# Fitting a minibinder to Cysteine-rich CWC

How does a small helical protein grip a surface that is part grease, part charge and part bare backbone? This site on Cysteine-rich CWC, from Actinomycetes, has all three: valines and prolines to cover, glutamates and arginines to accommodate, and a strand edge offering hydrogen bonds.

The target sequence: MTELVEPVGPGAGPLRPRGAGDPGEPAAAPRWCDRCGESVAAGPHEACAAARALEPPRWCAHCRRRMKVQVVPTGWSAVCVEHGEIRG

The starting minibinder, 67 residues long: SQREIRELQRRIATLERNIKFIEYIRDRYKDMSDTYDIPYTPAELQETIRMLKGFRRRLKARLRALQ

The two are predicted to dock like this:
């Protein structure tokens, strides 16, 4: 095993800047639950929130398209074709 | 400094979260691979867990040296 650059430095996991493509701009309020795909207004989505603690999103919160998700050693990346990438 | 200590604590917490995530994926590999693109075998996930735990040990040692 060769020496590795620290793969989980400050930019990984929960220390990654959330919305790194949106610095200083408030994100539009989400319309859809990113775990189950139903409207955020349809309920509190507590079970979905619990699942999201360890699972990447499945749906774009803004347009309900399926997220293109790739798991990486330090987390995951998820891409909406319309709304861009988020990481976790 | 206290800033350095907090930064190391934050980095250790990130490592712990990432280790937990990769262990979760490994433990549920069949189910998770049906939903998500996982470009790693279970063996590669295990190796990644081992390497991340090594980094965690190093960061914890650095933190102890500052306290």
């Amino acid at each position: 095993m060769t020496e590795l650059v620290e793969p989980v430095g400050p930019g990984a996991g929960p220390l990654r800047p959330r919305g790194a493509g949106d610095p200083g701009e408030p994100a539009a309020a989400p319309r859809w639950c990113d775990r189950c795909g139903e409207s955020v207004a349809a309920g509190p989505h507590e079970a979905c929130a619990a699942a999201r603690a360890l699972e990447p999103p499945r749906w774009c919160a803004h347009c309900r398209r399926r997220m293109k998700v790739q798991v990486v050693p330090t987390g995951w990346s998820a891409v909406c074709v319309e709304h861009g990438e988020i990481r976790g | 400094s206290q800033r350095e200590i907090r930064e190391l604590q934050r980095r250790i917490a990130t490592l712990e979260r990432n280790i937990k995530f990769i262990e979760y994926i490994r433990d549920r590999y069949k189910d998770m691979s049906d939903t998500y693109d996982i470009p790693y075998t279970p063996a590669e996930l295990q190796e990644t867990i081992r390497m991340l735990k090594g980094f965690r040990r190093r960061l914890k040692a650095r933190l102890r040296a500052l306290q």

The binder meets the site with two helices and the loop between them. Each step compares a variant with the baseline, the best design so far. All structures and outcomes are computed, with effects judged by comparing predicted interfaces rather than by experiment.

## Step 1: R11F

Binder R11, in the first helix, forms a salt bridge with target E6. With R11F, the binder is predicted to hold the target about as well as the baseline. The phenylalanine only grazes target P7, and the pose shifts. The salt bridge appears dispensable, but with nothing gained, R11 stays.

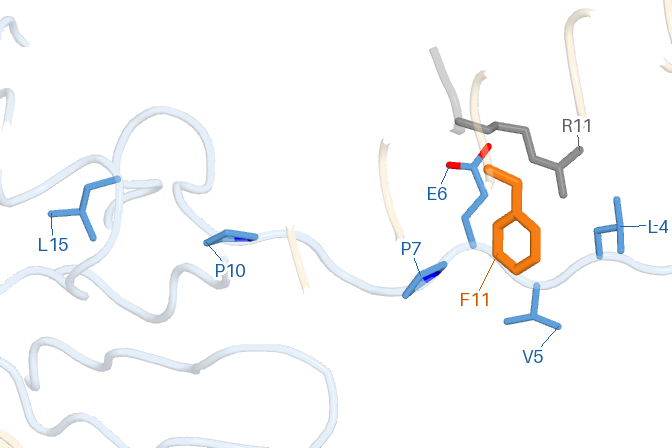
R11F near target E6 and P7, with the old side chain gray, the new one orange and target residues blue. These views use one predicted model apiece and draw its polar contacts as dashes; some don't hold up in repeat predictions, and the text doesn't count them.

## Step 2: I38A

In the binder's loop, I38 rests against target V71. Introducing I38A should make little difference to binding. Alanine still reaches that valine, and binder I25 joins it there, perhaps making up for the lost bulk. The baseline stands.

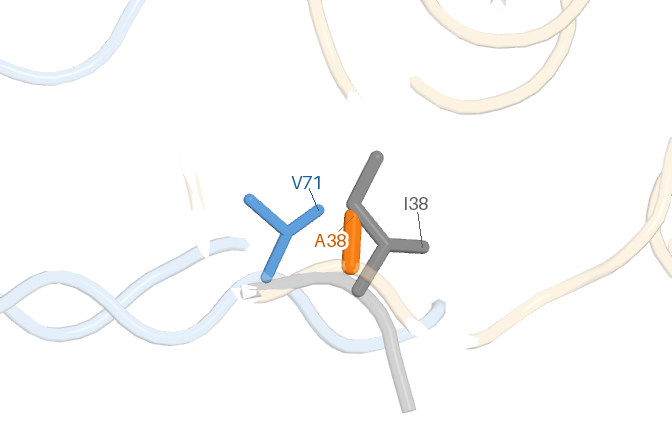
I38A beside target V71.

## Step 3: T14L and D37V

Binder T14, in the first helix, brushes target V8. Loop residue D37 makes backbone-to-backbone hydrogen bonds with target V69 and V71, and both packs against and hydrogen-bonds to target Q70. Evaluated together, T14L and D37V give a binder modelled to be about as tight as the baseline.

L14 finds no steady partner, and the pose shifts. V37 loses the hydrogen bond to Q70 but keeps the backbone pairing, which may be what counts. Neither mutation is kept.

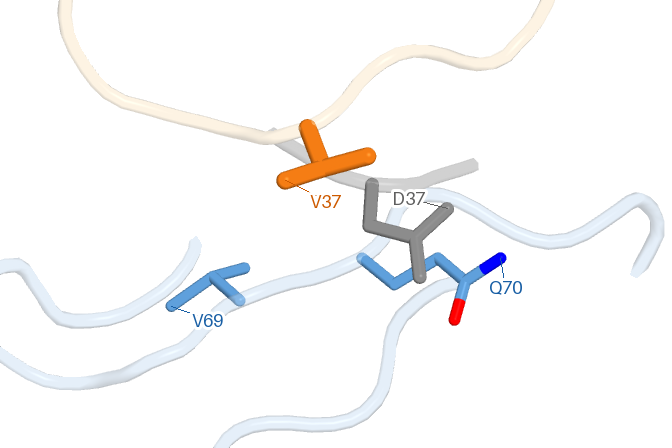
D37V beside target V69 and Q70.

## Step 4: I22W

Binder I22, in the first helix, lies against target P73. The prediction for I22W reads as essentially unchanged binding. The tryptophan merely skims target V72 and P73, the pose shifts, and binder Y40 loses its packing on both. The large ring seems to rearrange contacts without a net benefit, so I22 remains.

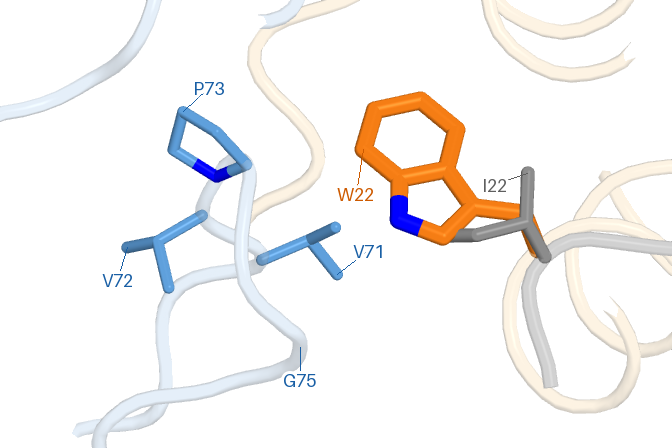
I22W near target V71, V72, P73 and G75.

## Step 5: R10W and D37Q

Binder R10, in the first helix, has no consistent target contact, while D37 pairs with the target strand and touches its Q70. The computed call for R10W with D37Q is no real change. W10 stays out of the interface, and Q37 retains only the backbone bonds, again suggesting that the aspartate side chain is optional. The baseline holds.

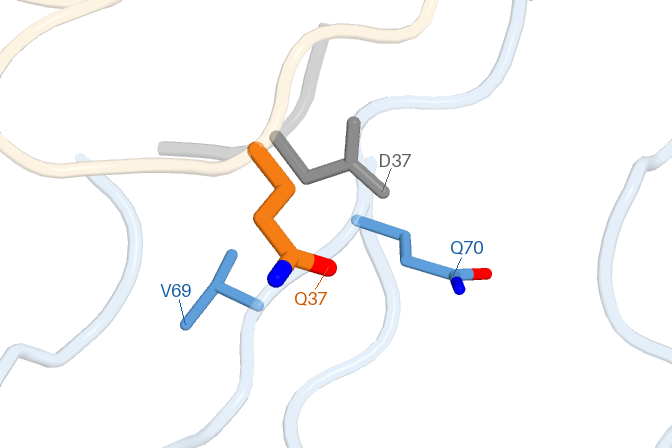
D37Q alongside target V69 and Q70.

## Step 6: Y24P

Binder Y24, in the first helix, covers target L54 and E55 and hydrogen-bonds to the latter. With Y24P, the binder is predicted to hold the target more loosely. No reliable pose emerges. Proline removes the aromatic ring and lacks the backbone NH that a helix needs, so both packing and fold may suffer. Y24 stays.

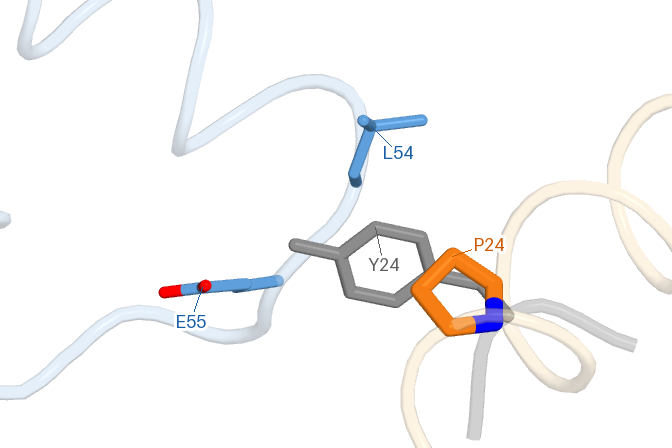
Y24P with target L54 and E55.

## Step 7: D37L

This mutation alone replaces binder D37, the loop's link to target V69, Q70 and V71. Adding D37L should leave binding about the same. Leucine preserves the backbone bonds and lies against Q70. The baseline is unchanged, and the tolerance of valine, glutamine and leucine suggests that this position works through its main chain.

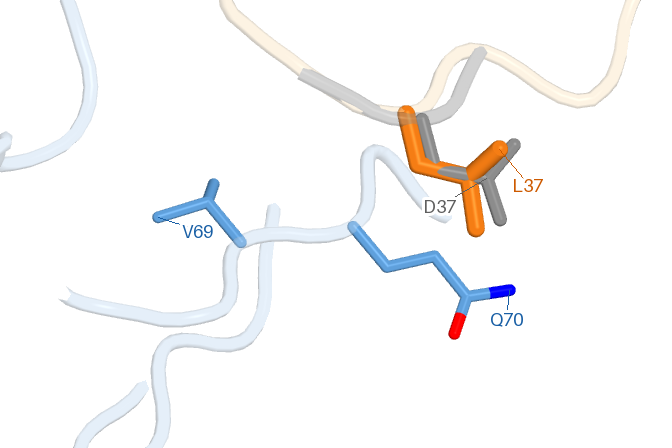
D37L near target V69 and Q70, with the old binder laid onto the new pose.

## Step 8: L52Y

Binder L52, in the second helix, only just reaches target P73. Evaluating L52Y gives a binder predicted to be tighter than the baseline, and it is carried forward. The contacts do not explain why: tyrosine also just skims P73, and some packing elsewhere disappears, including binder T48 against that proline.

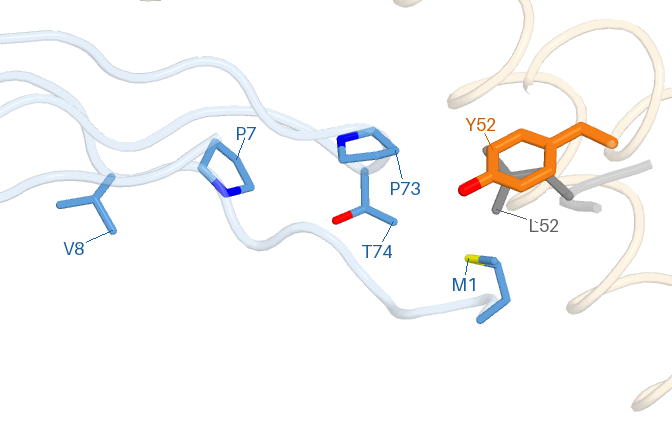
L52Y near target P7, P73 and T74.

## Step 9: R17F and I38W

Binder R17, in the first helix, has no steady partner, and loop residue I38 sits on target V71. The prediction for R17F with I38W reads as far worse binding, and both are dropped. The variant has no dependable pose. Tryptophan may crowd the loop against the target strand, but the two effects cannot be separated.

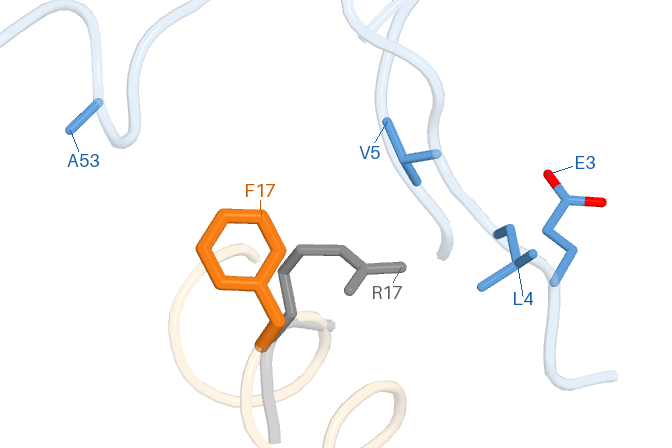
R17F with target E3, L4, V5 and A53, the variant laid onto the earlier design's pose.

## Step 10: I22W

In the baseline carrying Y52, binder I22 touches target P73 only lightly. The computed call for I22W is no appreciable change. This time the tryptophan packs against P73 and hydrogen-bonds to its backbone, in a shifted pose. Extra contacts need not improve a design, and the mutation is set aside.

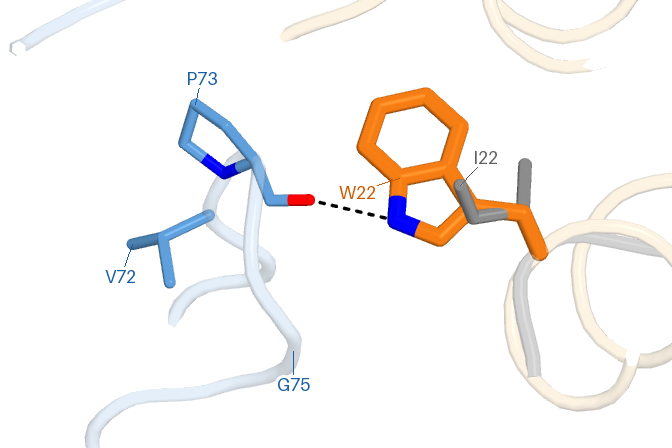
I22W near target V72, P73 and G75, with the old binder laid onto the new pose.

## Step 11: P39Q and Y52F

Binder P39, in the loop, grazes target Q70 and V71, while binder Y52 grazes target P73. With P39Q and Y52F, predicted binding roughly matches the baseline, which stays. Q39 hardly reaches Q70, and F52 settles against target P7, P73 and T74. The ring may matter more than the hydroxyl at position 52, though the paired mutation clouds that reading.

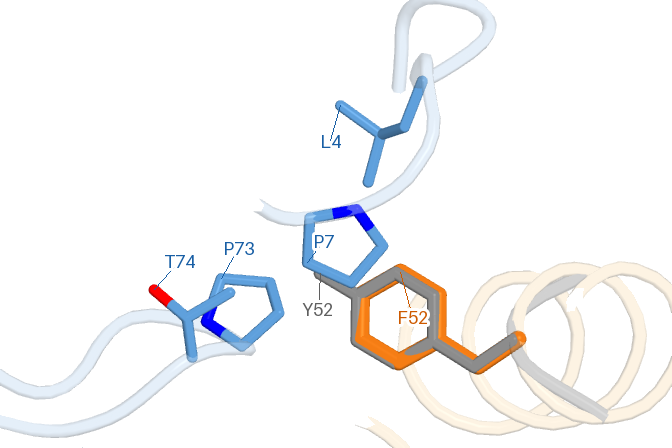
Y52F near target P7, P73 and T74, with the old binder laid onto the new pose.

## Step 12: I38M

Binder I38 presents a branched side chain to target V71. Introducing I38M should weaken binding, so it is not kept. Methionine still meets V71, but binder F21 leaves target L54, and binder D37 loses its hydrogen bond to target Q70. Since alanine is tolerated, the longer chain may be unsettling its neighbours.

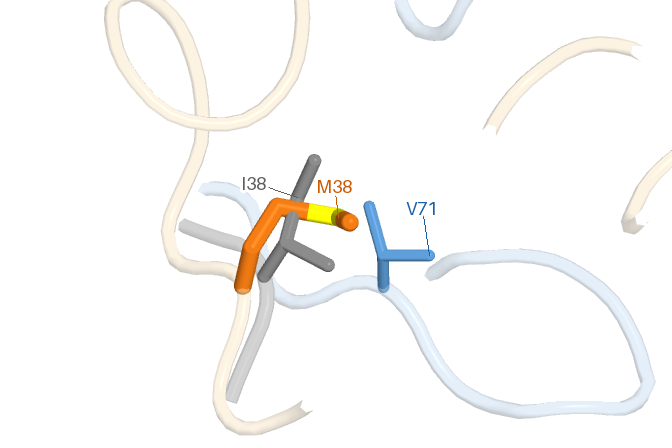
I38M beside target V71, with the old binder laid onto the new pose.

## Step 13: Y40W

Binder Y40, in the loop, leans on target P73. Y40W yields a binder modelled to be looser than the baseline. Tryptophan spreads across target V71, V72 and P73, but binder D37 loses contact with target Q70. The bigger ring may fit only by displacing the loop. Y40 stays.

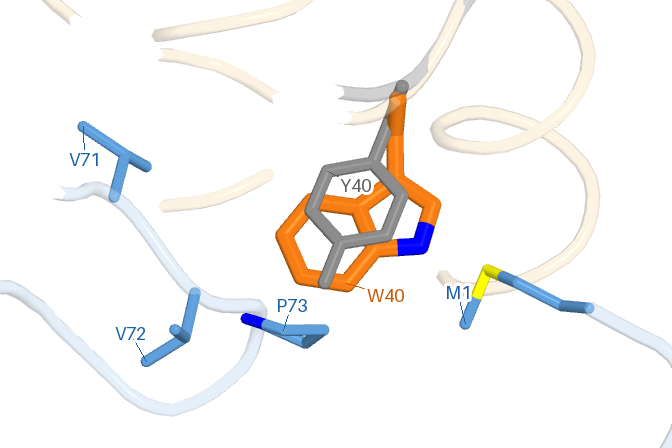
Y40W near target V71, V72 and P73, with the old binder laid onto the new pose.

## Step 14: T35E

Binder T35 ends the first helix against target R58. The prediction for T35E reads as much the same binding. Glutamate keeps that contact and adds a salt bridge to target R66, whose benefit may be offset by the cost of stripping water from the charges. T35 remains.

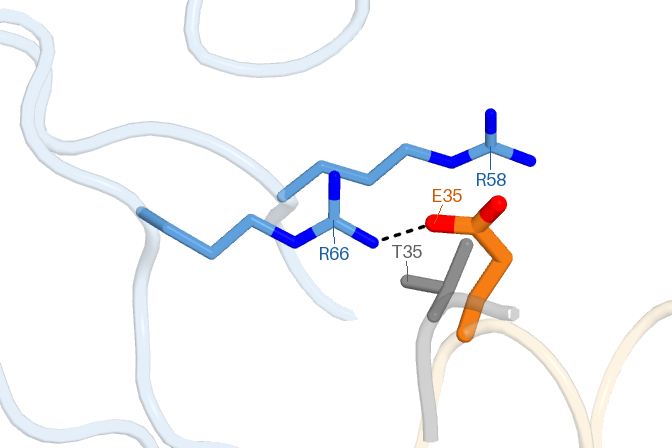
T35E with target R58 and R66.

## Step 15: D31E

Binder D31, late in the first helix, makes no lasting target contact. The computed call for D31E is a gain, and it joins the baseline. One carbon longer, glutamate forms a salt bridge with target R58, although it also approaches the like charge of target E55. The extra reach plausibly lets attraction outweigh repulsion.

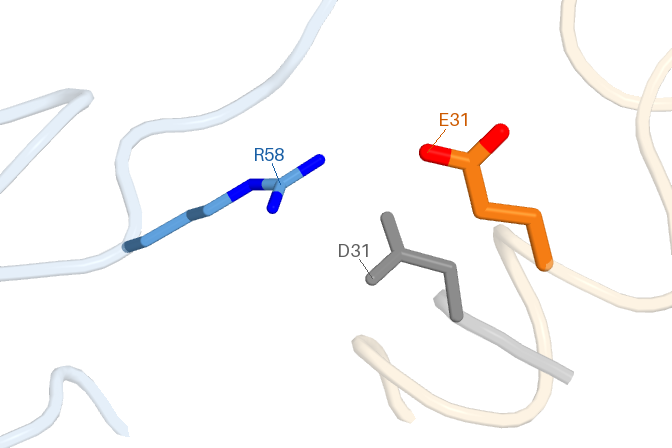
D31E beside target R58.

## Step 16: I22T and L59H

Binder I22 brushes target P73, and binder L59, in the second helix, has no regular partner. Adding I22T and L59H should tighten binding, and both are carried forward.

T22 hydrogen-bonds to the backbone of target P73, while H59 packs against target E6 and hydrogen-bonds to it. Binder I25 and Y36 also replace I38 against target V71. Both mutations supply a polar partner for a target oxygen, so either or both could account for the gain.

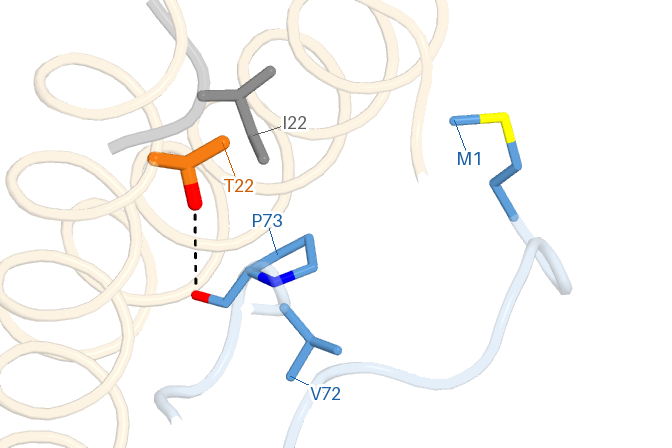
I22T near target M1, V72 and P73.

## Step 17: F21L

Binder F21, in the first helix, nestles against target V71, G75 and W76. F21L yields a binder predicted to be far looser than the baseline. Leucine makes only glancing contacts, with target L54 and V72 through G75. A broad, flat ring probably fills the space over the glycine in a way that leucine cannot. F21 stays.

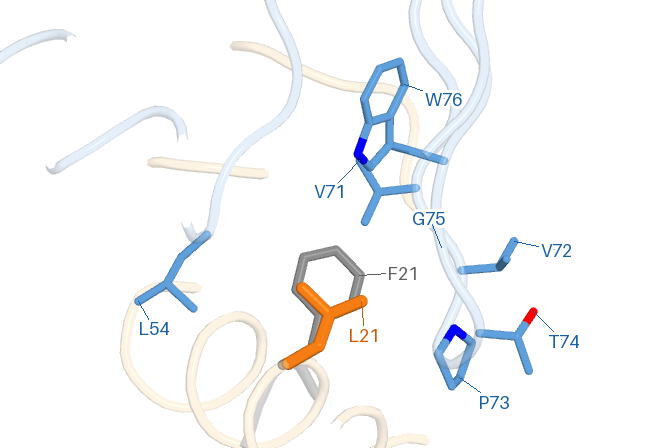
F21L among target L54, V71, G75 and W76.

## Step 18: R17Q

Binder R17 now lies against target A12. The prediction for R17Q reads as about equal binding. Glutamine scarcely reaches A12, but binder F21 picks up that contact and binder T14 hydrogen-bonds to the backbone of target G9, possibly compensating. The baseline stands.

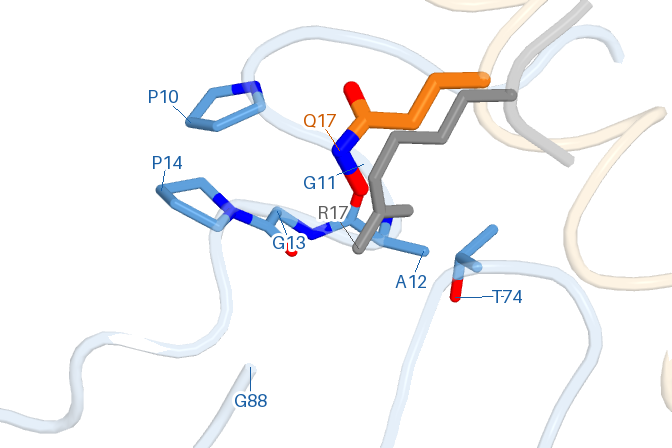
R17Q near target G11, A12 and G13.

## Step 19: Y52V

By now, binder Y52 packs against both target P7 and P73. The computed call for Y52V is a large loss, so Y52 stays. Valine only brushes target T74, and binder I25 and Y36 slip off target V71. It is probably too short to span the prolines, which fits the better showing of aromatic rings here.

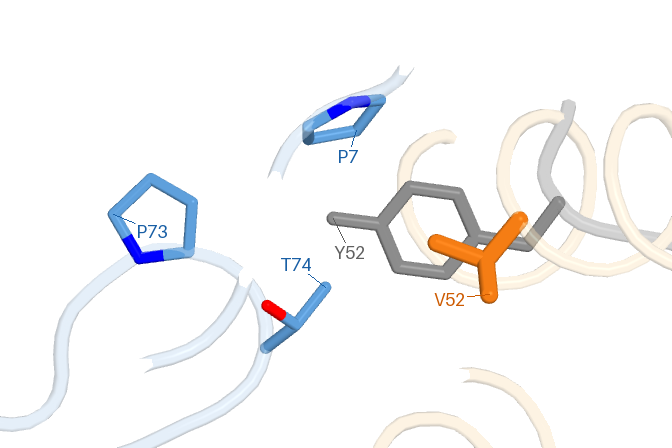
Y52V near target P7, P73 and T74.

## The best design: I22T, D31E, L52Y and L59H

The baseline from step 16 finishes on top, with a confidently modelled interface and predicted binding far better than that of the start.

Its sequence: SQREIRELQRRIATLERNIKFTEYIRDRYKEMSDTYDIPYTPAELQETIRMYKGFRRRHKARLRALQ

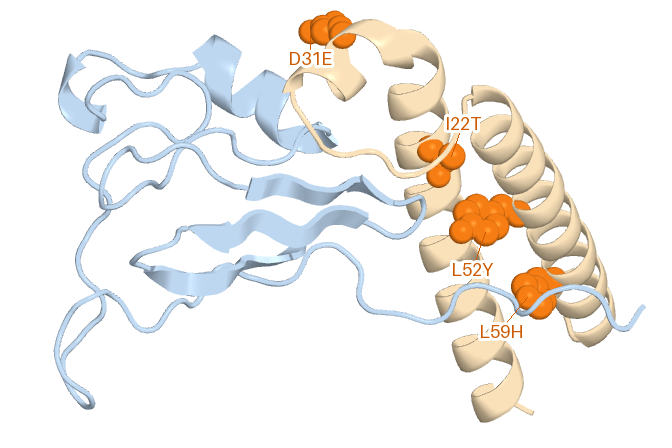
The final complex, with the target pale blue, the binder pale orange and side chains that differ from the start as orange spheres.

## What this target wants

The predictions favor aromatic anchors: phenylalanine at binder position 21, against target V71, G75 and W76, and tyrosine or perhaps phenylalanine at 52, against target P7 and P73. Smaller aliphatic replacements, L21 and V52, bring large predicted losses.

They also favor a loop lying along the target strand. Binder position 37 pairs with the backbone of target V69 and V71 and accepts varied side chains. Binder Y36 contacts target E55, P56 and R58 as well as that strand, though it is never varied. Nearby bulk is best avoided: position 38 prefers isoleucine or alanine to methionine, and 40 prefers tyrosine to tryptophan. Proline in place of helical Y24 is also disfavored.

Around this core, the predictions favor glutamate at binder position 31, although its salt bridge to target R58 is not evident in the final model. They also favor T22 and H59 as a pair, hydrogen-bonded to the target's P73 backbone and E6 respectively. An added salt bridge or a larger ring does not by itself promise tighter predicted binding, so each needs judging by its effect on the whole interface.